A lone phenylalanine sat among the lysines, acids and small nonpolar side chains of this binding site, offering its only aromatic ring. The target was a competence protein ComEA helix-hairpin-helix repeat protein from Alteromonadaceae, and the binder was an antibody Fv. All structures and binding outcomes described here were computed predictions, not measurements.

Target sequence: MKKLKYLILSAALVSGCAFMPAQAAETAPKEVMTQAFEAKLDINKASAEELTALPGVGMKKAAEIVKFRELNGNFKSVDELVNVKGIGVKMVAKISGLVKV

Starting design: VH: EVQLVQSGAEVKKPGSSVKVSCKASGGSISDSAISWVRQAPGQGLEWMGAIIPLLGTTNYAQKFQGRVTITADESTSTAYMELSSLRSEDTAVYYCARHGDDNNGIDYWGQGTLVTVSS VL: NFMLTQPHSVSESPGKTVTISCTRSSGSSDLYYFQWYQQRPGSAPTTVIYEDTKRPSGVPDRFSGSIDSSSNSASLTISGLKTEDEADYYCQSAEGNAFRVIFGGGTKLTVL

Numbering runs sequentially along each chain rather than following an antibody scheme. At the start, light-chain L31 and Y32 rested on that ring, target F68, and light-chain Y33 lay against target K85. Heavy-chain I52 and L54 covered target V89, while heavy-chain D31 formed a salt bridge with target K90. Each round made substitutions in the template, the best design so far, and only improvements were carried forward.

Round 1 changed light-chain Y to F at position 32 and N to G at position 97, and was predicted to improve binding. Without its hydroxyl, the ring kept target F68 and also reached N72 and N83. Light-chain N97 had only grazed target N83, whereas glycine made a backbone hydrogen bond to it as light-chain A98 lost one. Glycine's flexibility may have helped the loop settle. Both substitutions entered the template.

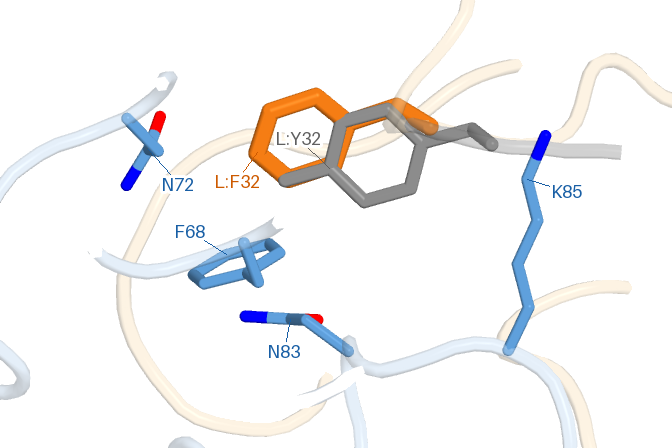
Light-chain Y to F at position 32, with the old side chain gray, the new one orange, and target F68, N72, N83 and K85 blue. Only one of the repeated predictions is pictured each time, with dashes for its possible hydrogen bonds; the discussion ignores those that don't recur across predictions.

In round 2, light-chain A to L at position 94 and A to P at position 98 gave a design predicted to bind better. Leucine reached target N83, where alanine had made no steady contact. Proline kept the contact with target D79 and added E80. Either larger side chain may have filled spare room along this helix, and both were carried forward.

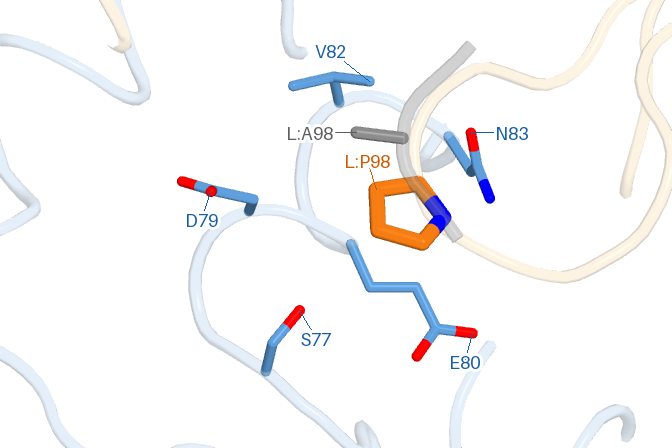
Light-chain A to P at position 98, beside target D79, E80 and N83.

Round 3 tried light-chain F to Y at position 32 with G to P at position 97, a pair predicted to impair binding. Tyrosine still lay on target F68. Proline met target F68 and E80 but gave up glycine's backbone hydrogen bond to N83. That loss or the restored hydroxyl could have been responsible.

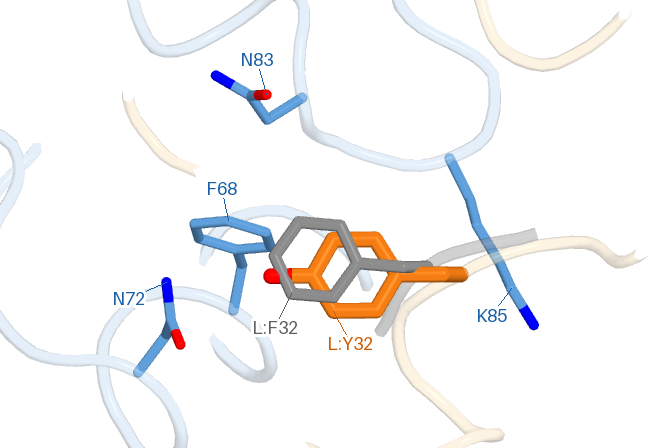
Light-chain F to Y at position 32, near target F68, N72 and N83.

Round 4 combined heavy-chain D to W at position 31 with light-chain Y to Q at position 33, and the variant was predicted to bind worse. Tryptophan lost the salt bridge to target K90 and found no steady partner. Glutamine only brushed target K85 and G86, probably a poor replacement for a flat ring against lysine's long side chain.

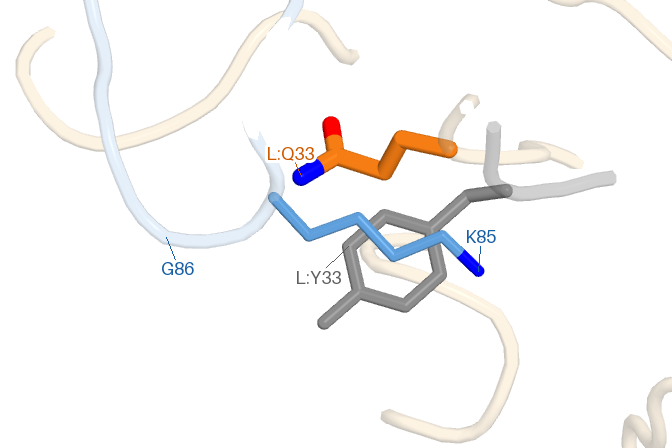
Light-chain Y to Q at position 33, with target K85 and G86.

In round 5, heavy-chain D to T at position 102 and D to E at position 107 left predicted binding about the same. Threonine sat on target G86 as aspartate had, suggesting that this contact needed no charge. Neither acid at position 107 steadily touched the target. The template stayed as it was.

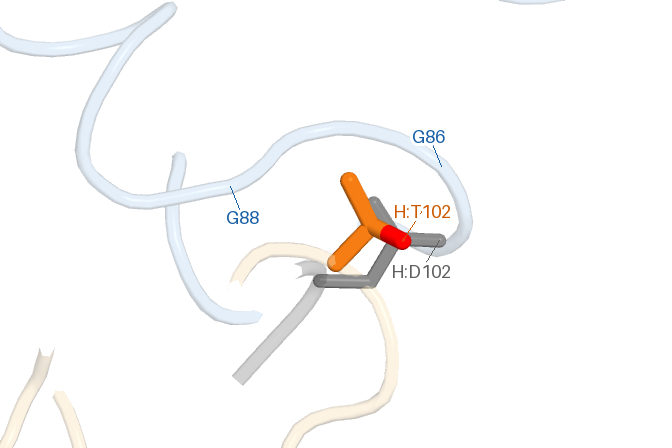
Heavy-chain D to T at position 102, with target G86 and G88.

Round 6 introduced light-chain F to E at position 32 and E to L at position 95, and was predicted to impair binding severely. The phenylalanine had rested on target F68, while the original glutamate had skimmed target N83. The variant could not be placed reliably, so its contacts were unknown, though a charge plausibly suited the aromatic patch poorly.

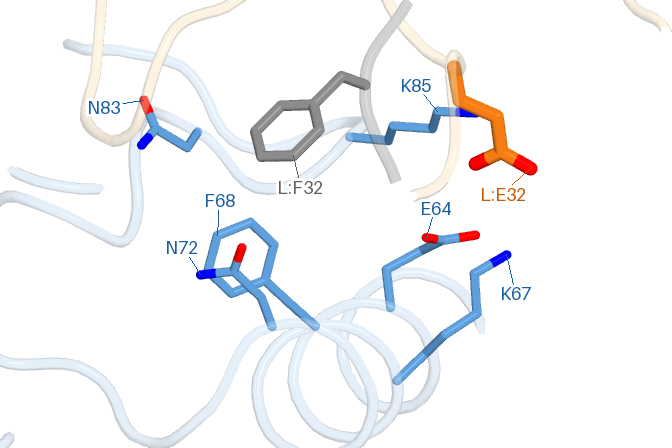
Light-chain F to E at position 32, overlaid on the template's pose near target F68, N72 and N83.

Round 7 paired heavy-chain T to N at position 57 with light-chain D to W at position 30, with little change in predicted binding. Asparagine turned a faint contact with target D79 into a hydrogen bond. Tryptophan kept the backbone hydrogen bond to target K85 but lost the one to K67. Gains and losses may have cancelled, and neither substitution was kept.

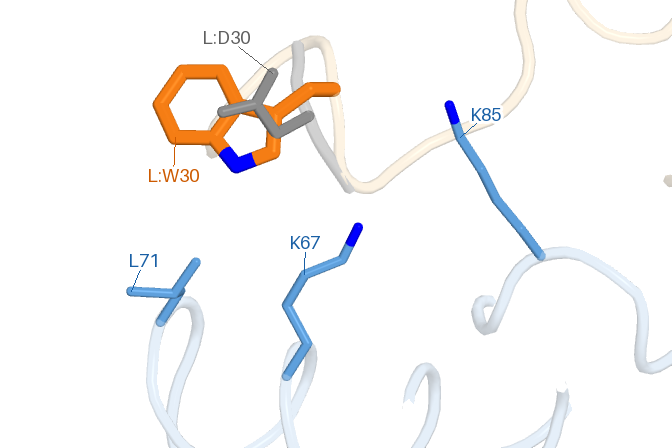
Light-chain D to W at position 30, beside target K67, L71 and K85.

With light-chain L to W at position 31 and L to S at position 94, the round 8 design was predicted to bind far worse. Light-chain L31 had nestled among target K67, F68, L71 and N72, and light-chain L94 had covered target N83. No dependable arrangement emerged for the variant. Tryptophan may have been too bulky, or serine too small.

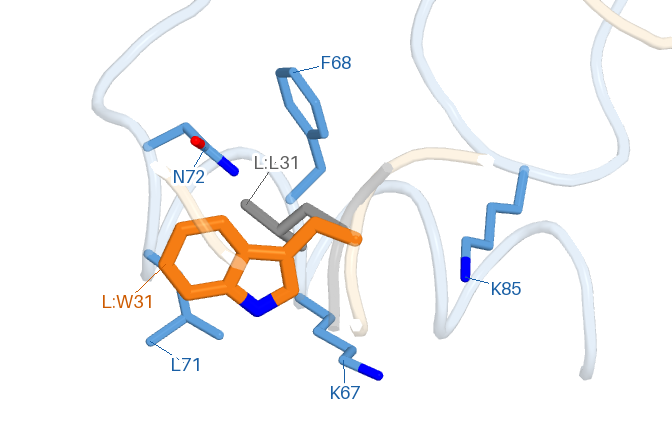
Light-chain L to W at position 31, with target K67, F68, L71 and N72.

Round 9 changed heavy-chain D to F at position 31 and light-chain Y to E at position 33, which was predicted to impair binding. Phenylalanine exchanged the salt bridge for glancing contacts with target V89 and K90. Glutamate might have been expected to pair with target K85, but it hardly touched the lysine that tyrosine had lain against.

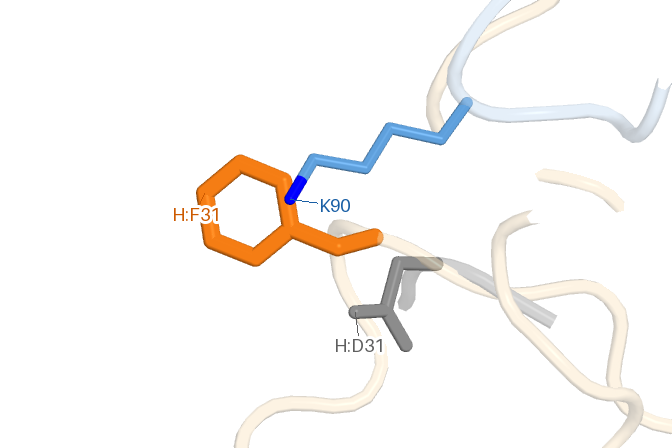
Heavy-chain D to F at position 31, beside target K90.

In round 10, heavy-chain D to Y at position 31 and light-chain F to V at position 99 were predicted to impair binding greatly. Tyrosine leaned on target K90 but could not pair with its charge. Valine preserved the backbone hydrogen bond to target N83 yet lost phenylalanine's contact with V82, presumably for lack of reach.

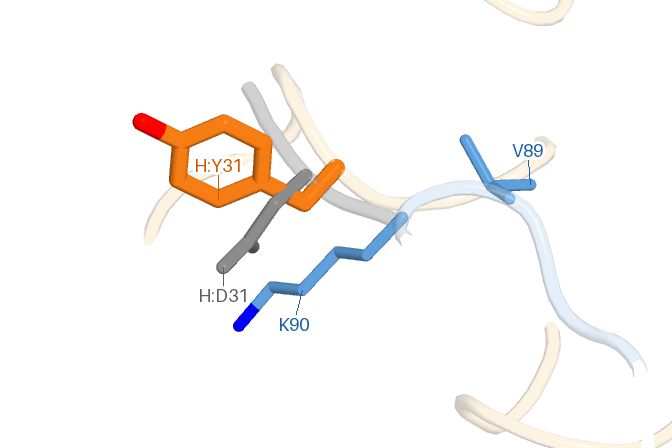
Heavy-chain D to Y at position 31, with target V89 and K90.

Round 11 made two heavy-chain substitutions, D to W at position 31 and D to N at position 101, and the result was predicted to bind far worse. This time tryptophan lay against target K90, again without a salt bridge. Asparagine, like the aspartate before it, only skirted target G88 and V89, and it also brushed K90. Removing two negative charges near a lysine may explain the large penalty.

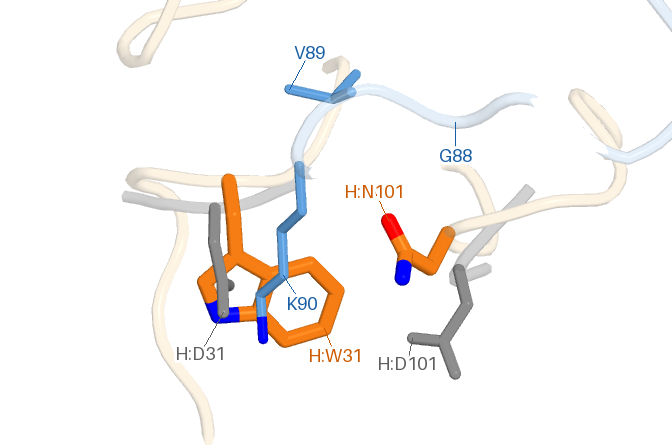
Heavy-chain D to W at position 31 and D to N at position 101, near target G88, V89 and K90.

For round 12, heavy-chain T to H at position 57 and light-chain P to T at position 98 gave a design predicted to bind about as well as the template. Histidine grazed target D79 just as threonine had. Proline's packing against target D79 and E80 faded to light touches, suggesting that it was dispensable. The template was retained.

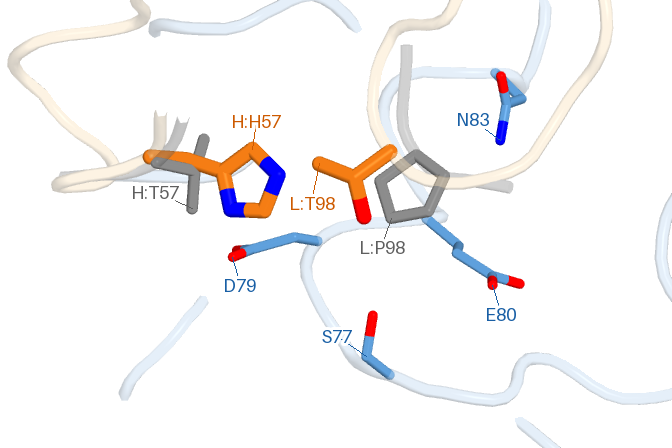
Light-chain P to T at position 98 and heavy-chain T to H at position 57, with target S77, D79 and E80.

Round 13 brought light-chain L to F at position 31 and E to Q at position 95, and was predicted to impair binding sharply. Phenylalanine held target K67 and L71 but lost leucine's contacts with F68 and N72, while glutamine lost a marginal contact with target N83. A branched side chain may have fitted this helix better than a flat ring.

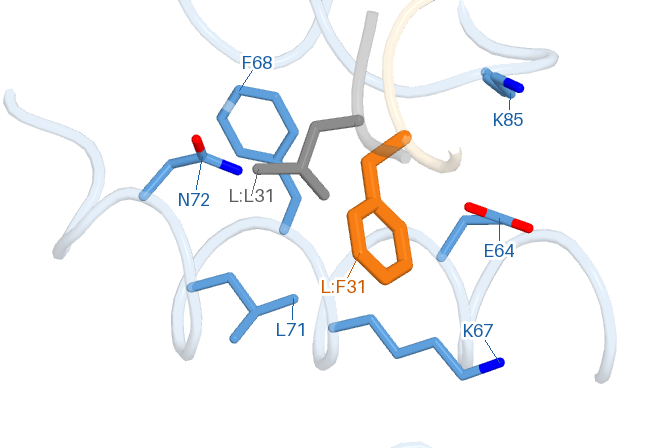
Light-chain L to F at position 31, near target K67, F68, L71 and N72.

After light-chain F to M at position 32 and Y to R at position 33, the round 14 variant was predicted to bind much worse. Methionine left target F68 and scarcely reached N72. Arginine stayed against target K85 and added hydrogen bonds to the backbone of V82 and N83. These apparently could not make up for losing two rings, or for placing a positive charge beside a lysine.

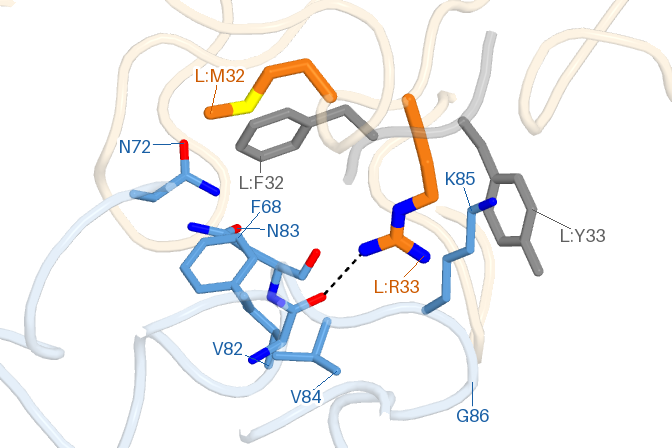
Light-chain Y to R at position 33 and F to M at position 32, with target F68, N72, V82, N83 and K85.

Round 15 tested light-chain E to T at position 95 with G to Y at position 97, and this design was predicted to bind far worse. Glutamate had lightly touched target N83, and glycine had hydrogen-bonded to it. The variant's placement was too uncertain to supply an explanation, although both tyrosine and the earlier proline would have restricted a loop that glycine left flexible.

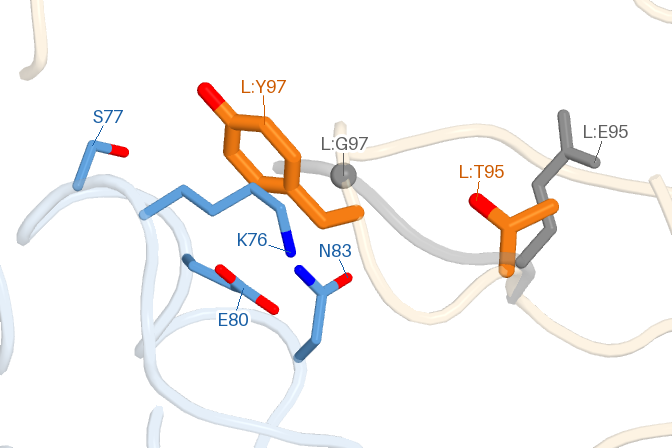
Light-chain G to Y at position 97 and E to T at position 95, near target S77, E80 and N83.

The best design overall was the template from round 2, predicted to bind far better than the start. It carried light-chain F32, L94, G97 and P98.

Final design: VH: EVQLVQSGAEVKKPGSSVKVSCKASGGSISDSAISWVRQAPGQGLEWMGAIIPLLGTTNYAQKFQGRVTITADESTSTAYMELSSLRSEDTAVYYCARHGDDNNGIDYWGQGTLVTVSS VL: NFMLTQPHSVSESPGKTVTISCTRSSGSSDLFYFQWYQQRPGSAPTTVIYEDTKRPSGVPDRFSGSIDSSSNSASLTISGLKTEDEADYYCQSLEGGPFRVIFGGGTKLTVL

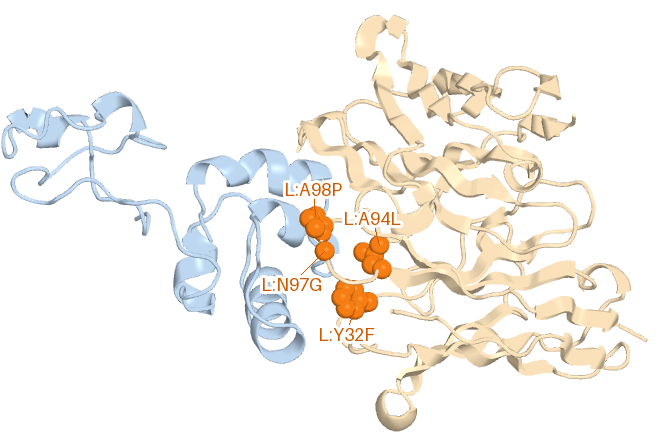
The final complex, with the target pale blue, the binder pale orange, and side chains that differ from the start as orange spheres.

Because substitutions came in pairs, the preferences at single positions remained inferences. Around target F68, the predictions favored a branched leucine at light-chain position 31 and a plain aromatic ring at 32. Along target V82 and N83, they favored light-chain L94 and F99 for packing and a flexible G97 for backbone hydrogen bonding. The lysines preferred different partners: an acid, heavy-chain D31, for target K90, and a ring, light-chain Y33, for target K85, which also formed a salt bridge with light-chain D52. Nonpolar heavy-chain I52, L54 and L55 covered target V89, V92 and A93 but were never varied.

Heavy-chain positions 57, 102 and 107 and light-chain positions 30 and 98 tolerated the substitutions tried. The predictions argued against aromatics at position 31 of either chain, against removing the rings at light-chain positions 32, 33 and 99, and against a rigid or bulky residue at light-chain position 97.